The target is a JAB domain-containing protein, possibly a single domain of a larger one, and the binder is a 66-residue minibinder. The site is a mostly helical surface where a hydrophobic patch lies among arginines.

Target sequence: MDSARALELPGDALPRLARLRRLRKETLVAVLLDHGLRPTRVATIAVGEAAHVAATPREVFCLALRSGALALLIAHNHPSGDPRPSLMDIRVTERLIRAGEILGVEVVDHLIVARHDWYSFRTHGCWPPASTNRM

Starting binder: SLEDIKIPKSEFLGLLAMAAAGLKRIEELEDDEEAGEELREIEEAQDEVIDKLMTLVEDEVEEQLQ

Modelled complex:
Amino acid sequence: MDSARALELPGDALPRLARLRRLRKETLVAVLLDHGLRPTRVATIAVGEAAHVAATPREVFCLALRSGALALLIAHNHPSGDPRPSLMDIRVTERLIRAGEILGVEVVDHLIVARHDWYSFRTHGCWPPASTNRM
Amino acid sequence: SLEDIKIPKSEFLGLLAMAAAGLKRIEELEDDEEAGEELREIEEAQDEVIDKLMTLVEDEVEEQLQ
């Protein structure tokens, strides 16, 4: 029944990311969302060193376009236990948000999960500027 | 916003429309056992459309964020 719950707050996605918290390699996933922001699918995008390098807009948005998703949430784990974003995490997030704006597929947040803690770019950091006042 | 990108708008919007149409057609055919060959052909065309679309998008994003 997990797909029946809409994500209203960033922490609402955490139950779907429980396995991700425990992985020993950095793993990037996309949580595809329907019109009601209900999770429909959790898909692995990249694992290990590839999670930093291969996390391109192509891999994320090809999946979204083939699935008809109009929104998604990005998540990855830090096996170190520190959920704070790296500079690369920030750069990836900026790229994914901008690609989504161009394609009409909304990136609603980026969550970083660690074993016992978590971080949301929307809640705990700066959401990269939506260019509403610049778009 | 399409107003902020340098992609040719008519080509971009055409590719988006083709991707949406392809997805709808795939959804109409995916439970039809007699449509297997047609479904494969449509899926291949869809892949080509999405590949072109993502090339345009990735080039634009890279230019904007470098």

Nothing here is measured in a lab: every structure and outcome is a computed prediction.

On the target, Pro57, Phe61, Cys62, Leu65, Ala99, Ile102 and Leu103 form the patch, bordered by Arg58, Arg66, Arg95 and Arg98. The starting binder meets it mainly through its second helix.

With Q64E installed, the binder is predicted to bind more strongly. Gln64, near the end of the second helix, hydrogen-bonds to the target's Arg98. The similarly sized glutamate makes a salt bridge instead, which probably explains the gain. The binder's Ser1 backbone also picks up a hydrogen bond to Arg98. This variant becomes the running best.

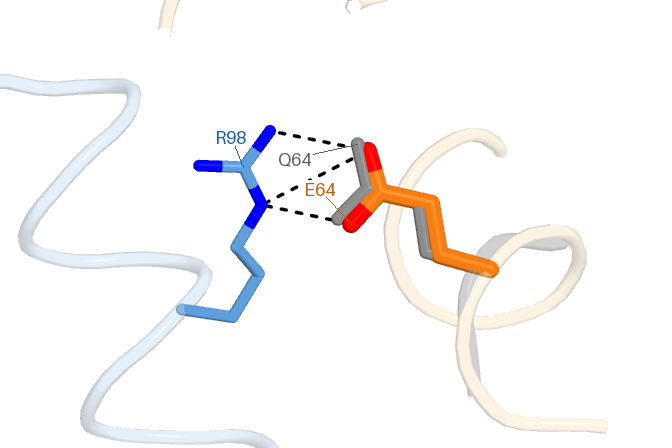
Q64E beside the target's Arg98, with the old side chain gray, the new one orange and target residues blue. Here and below, any dashes link polar atoms that lie close in one sampled model; the description keeps to bonds found in a majority of the models.

By the model's reckoning, I50V+E60I is a far weaker binder than the running best. In the second helix, Ile50 lies against the target's Cys62 and Leu65, while the shorter valine reaches only Cys62. Ile60 keeps glutamate's contact with the target's Ile102 but gives up the charge. Either replacement could be responsible.

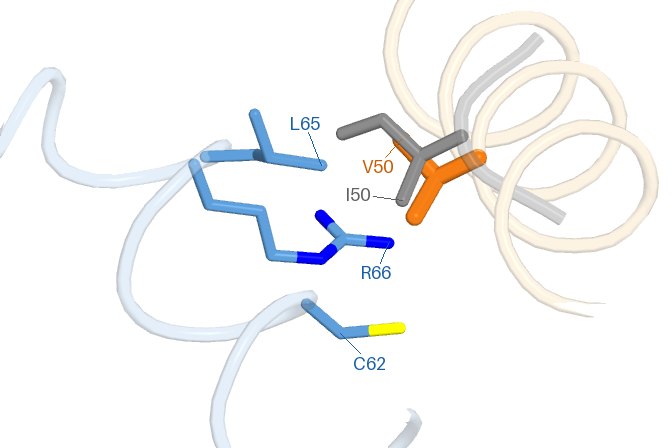
I50V with the target's Cys62, Leu65 and Arg66.

In our computational screen, V61A is predicted to weaken binding sharply. The binder's Val61 nestles among the target's Arg95, Arg98 and Ala99, and with alanine the model cannot place the binder reliably. Losing two methyl groups probably leaves a hollow in a closely fitted spot.

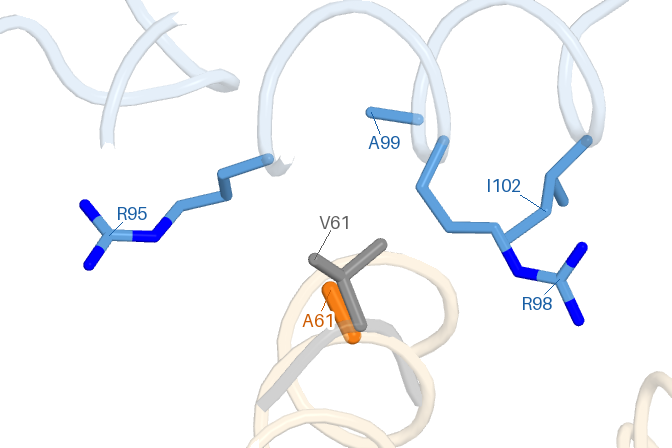
V61A with the target's Arg95, Arg98, Ala99 and Ile102.

With T55E+L65D installed, the binder is expected to be far inferior. Thr55 hydrogen-bonds to the target's Arg58, which glutamate only grazes. The binder's Leu65, near its C-terminus, rests against the target's Glu94 and Arg95, whereas aspartate forms salt bridges with Arg95 and Arg98. The new charge pairs apparently cannot repay what the variant loses.

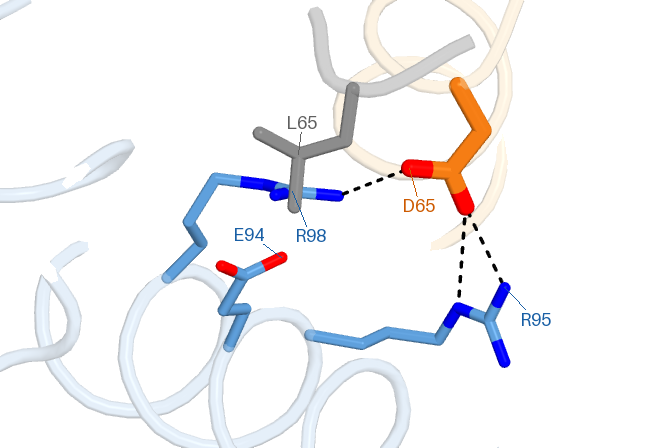
L65D with the target's Glu94, Arg95 and Arg98.

By the model's reckoning, the E64F variant binds more weakly than the running best. The ring still lies against the target's Arg98 but cannot form a salt bridge, and the binder's Ser1 loses its hydrogen bond. The binder's Glu60 pairs with Arg98 instead, seemingly an incomplete substitute.

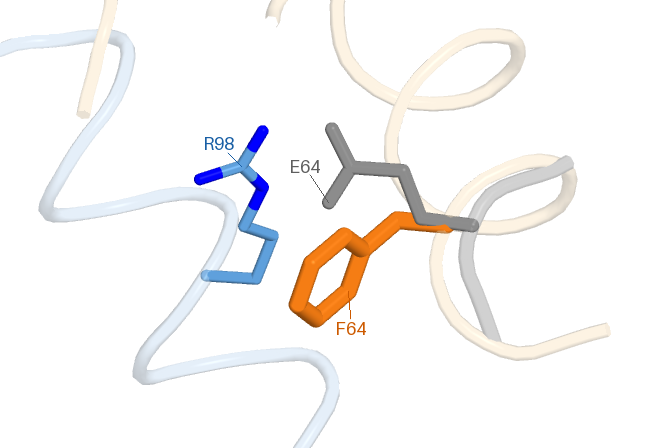
E64F beside the target's Arg98.

Our screen predicts that M54E greatly weakens binding. Met54, midway along the binder's interface, touches the target's Pro57, Arg58, Phe61 and Leu103. Glutamate leaves no trustworthy model of the complex. Even with an arginine nearby, burying a charge in this largely nonpolar pocket is probably too costly.

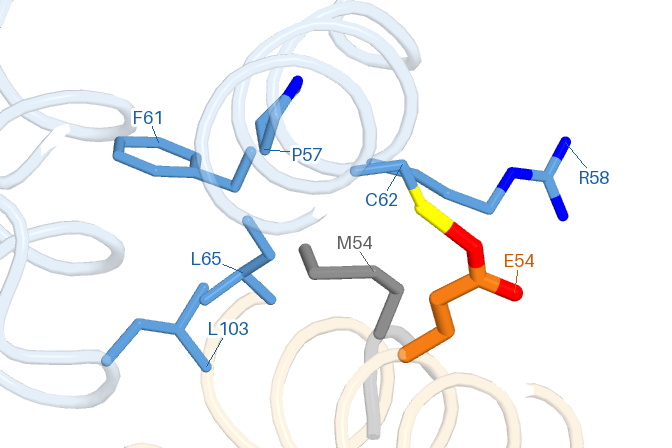
M54E with the target's Pro57, Arg58, Phe61, Cys62, Leu65 and Leu103.

With E64L installed, the binder is predicted to be inferior. Like phenylalanine, leucine stays in contact with the target's Arg98 but forfeits the salt bridge and the binder's Ser1 hydrogen bond. Since glutamate also outperforms glutamine, negative charge appears to be what position 64 rewards.

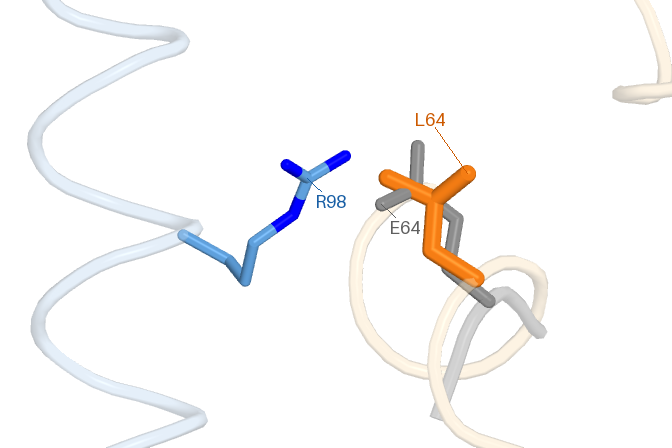
E64L beside the target's Arg98.

By the model's reckoning, T55P+L65K binds far more weakly than the running best. No dependable bound arrangement emerges, so explanations rest on general chemistry. Proline cannot supply Thr55's hydrogen bond to the target's Arg58 and may distort the second helix, while lysine brings positive charge toward the target's Arg95.

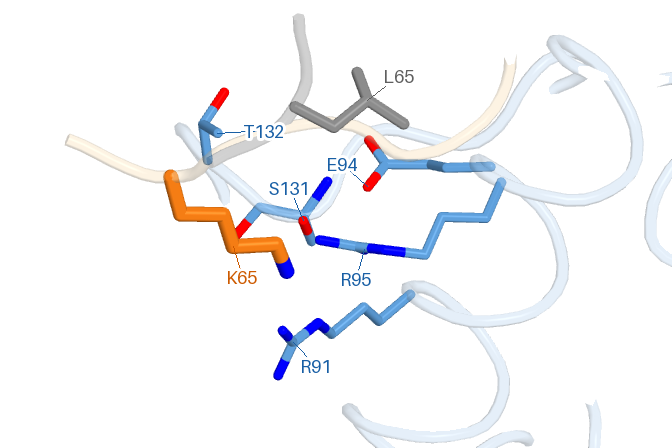
L65K, laid onto the earlier design's pose, with the target's Arg91, Glu94, Arg95, Ser131 and Thr132.

In our screen, L16M+E60M is predicted to weaken binding. In the binder's first helix, Leu16 only brushes the target's Leu103, and methionine settles against it. Met60 keeps the contact with the target's Ile102 but removes an acid near Arg98. The binder's Ser1 and Leu2 also lose their holds on Arg98 and Ile102, which may outweigh the added packing.

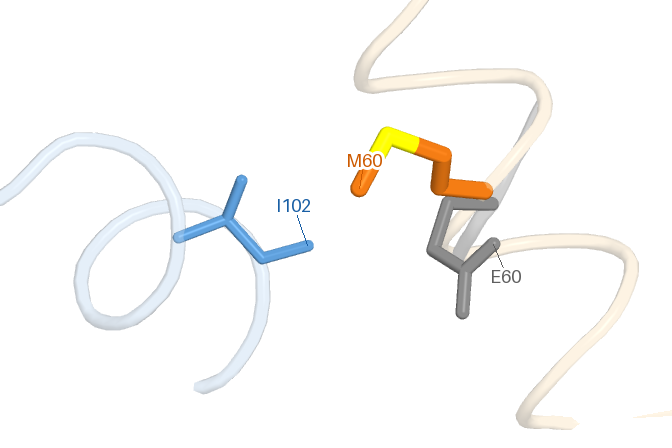
E60M beside the target's Ile102.

With L16M+A19Q installed, the binder is expected to be superior. Met16 again meets the target's Leu103. Ala19, also in the first helix, makes no lasting contact, but the longer glutamine lies against the target's Leu65 and hydrogen-bonds to its backbone. The binder's Ile50 additionally reaches Arg66. The first helix seems better engaged, though neither replacement is tested alone. Both enter the running best.

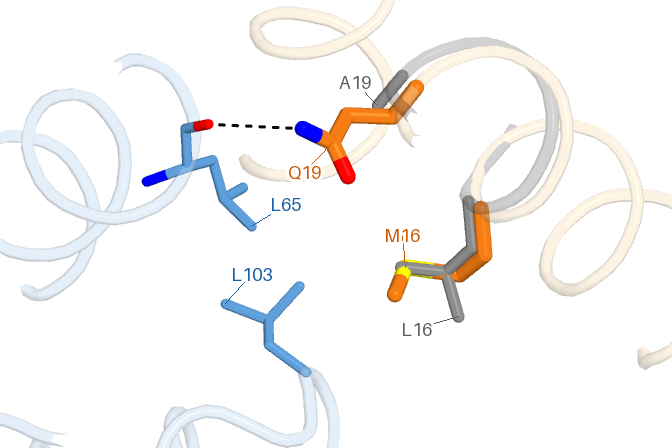
L16M+A19Q with the target's Leu65 and Leu103.

By the model's reckoning, E33P+Q46L is a stronger binder than the running best. Position 33 lies in a binder loop and stays clear of the target with either residue. In the second helix, Gln46 has no stable contact, whereas leucine leans on the target's Arg66, whose long side chain offers nonpolar surface. The binder's Glu43 gains a salt bridge to that arginine, and Phe12 reaches the target's Leu103. The closer fit may explain the gain, although proline could help by stiffening the loop. Both are carried forward.

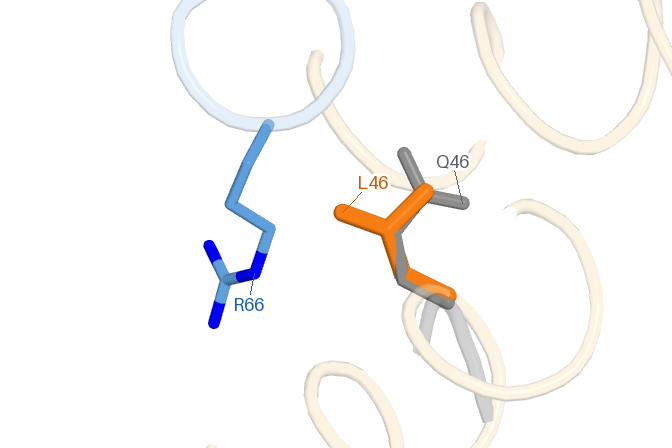
Q46L beside the target's Arg66.

Our screen predicts that F12N+L23K weakens binding severely. In the first helix, Phe12 covers the target's Ile102 and Leu103, while the small, polar asparagine hardly reaches Ile102. Leu23 rests on the target's Arg66, but lysine, a like charge, only skims that area. The binder's Leu2 and Ile5 also leave Ile102. Nonpolar contact thins at both ends of the helix, so the loss cannot be assigned to one replacement.

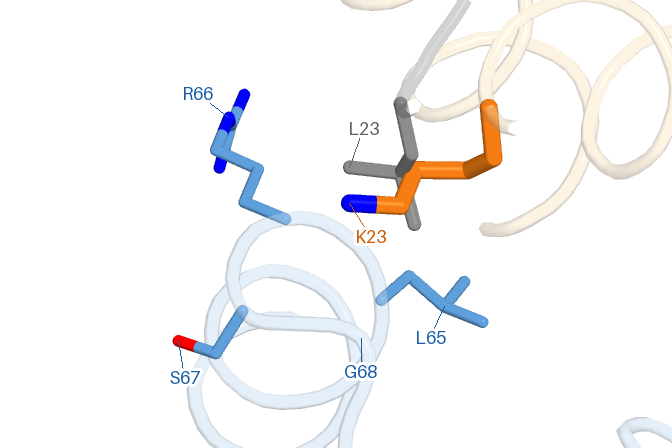
L23K with the target's Leu65, Arg66, Ser67 and Gly68.

With L2W+L65R installed, the binder is predicted to be inferior. Leu2, in the N-terminal loop, touches the target's Ile102. The bulkier tryptophan finds no settled contact, although the binder's Ile7 moves in. At binder position 65, arginine trades leucine's packing for a positive charge close to the target's Arg95, a likely source of repulsion.

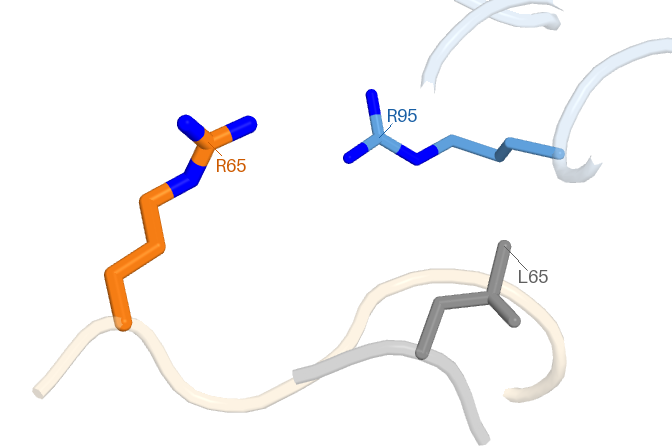
L65R beside the target's Arg95, with the old binder laid onto the new pose.

By the model's reckoning, D47K+E58T is about as good a binder as the running best. Lysine drops Asp47's salt bridge to the target's Arg66. Threonine gives up the salt bridge and backbone hydrogen bond that the binder's Glu58 makes with the target's Arg58. These losses may be tolerated because the binder's Glu43 and Asp51 still pair with those arginines. The replacements are not kept.

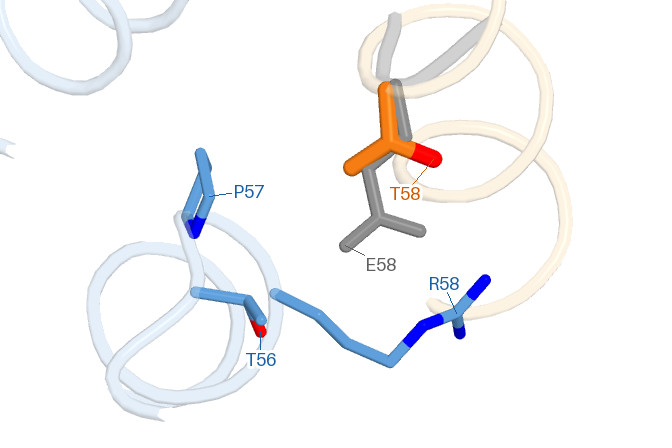
E58T with the target's Thr56, Pro57 and Arg58.

In our screen, E62T+L65M is predicted to weaken binding. Threonine loses the salt bridge between the binder's Glu62 and the target's Arg95. Methionine, though hydrophobic, does not maintain leucine's contact with the target's Glu94 and Arg95. The end of the second helix thus loosens its grip at both positions.

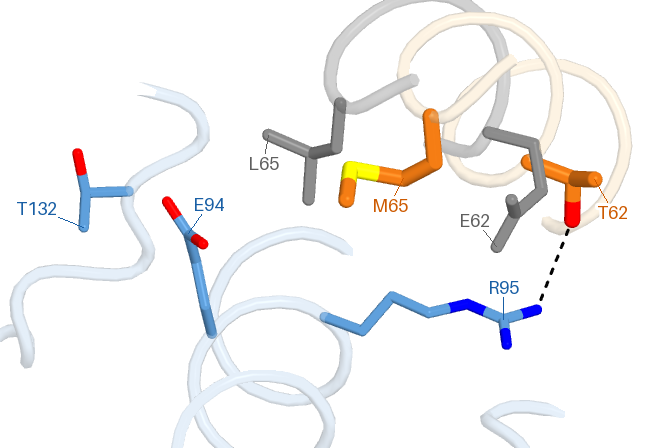
E62T+L65M with the target's Glu94, Arg95 and Thr132.

With E62Q installed, the binder is expected to be roughly equivalent, and the running best stands. Glutamine also loses the salt bridge to the target's Arg95, so that pairing appears dispensable. This points toward L65M as the cause of the previous loss, although threonine and glutamine need not behave alike.

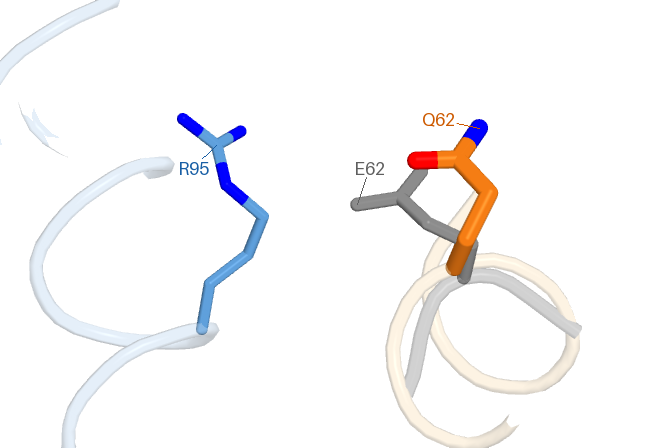
E62Q beside the target's Arg95.

The best design overall carries L16M+A19Q+E33P+Q46L+Q64E. Its interface is modelled with confidence, and it is predicted to bind far better than the starting binder.

Final binder: SLEDIKIPKSEFLGLMAMQAAGLKRIEELEDDPEAGEELREIEEALDEVIDKLMTLVEDEVEEELQ

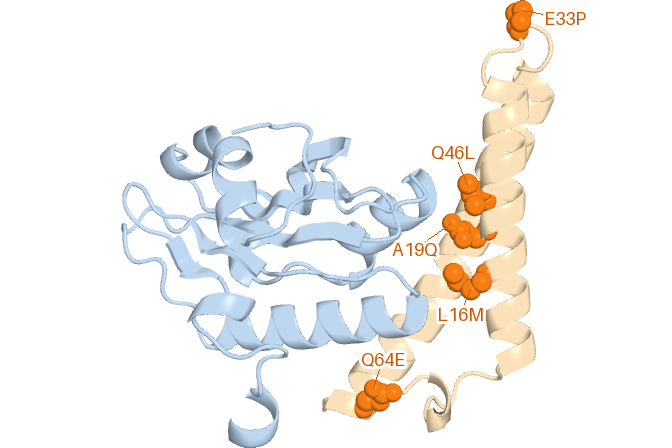
The final complex, with the target pale blue, the binder pale orange and side chains that differ from the start as orange spheres.

The predictions favor a well-filled nonpolar core, with binder Met54 against the target's Pro57, Phe61 and Leu103, and binder Val61 against Ala99 and the flanking arginines. They also favor an acid at binder position 64, facing Arg98. Evidence from paired replacements supports keeping the binder's Phe12, Leu23, Ile50, Thr55, Glu60 and Leu65, and widening the interface with Met16, Gln19 and Leu46 toward the target's Leu103, Leu65 and Arg66.

Salt bridges are not equally valuable, as those from binder positions 47, 58 and 62 appear expendable. The predictions argue against burying charge at binder position 54, shrinking 61 or making 64 hydrophobic. Less directly, they argue against proline within the second helix and against swapping the binder's leucines at 23 and 65 for charged residues beside the target's arginines.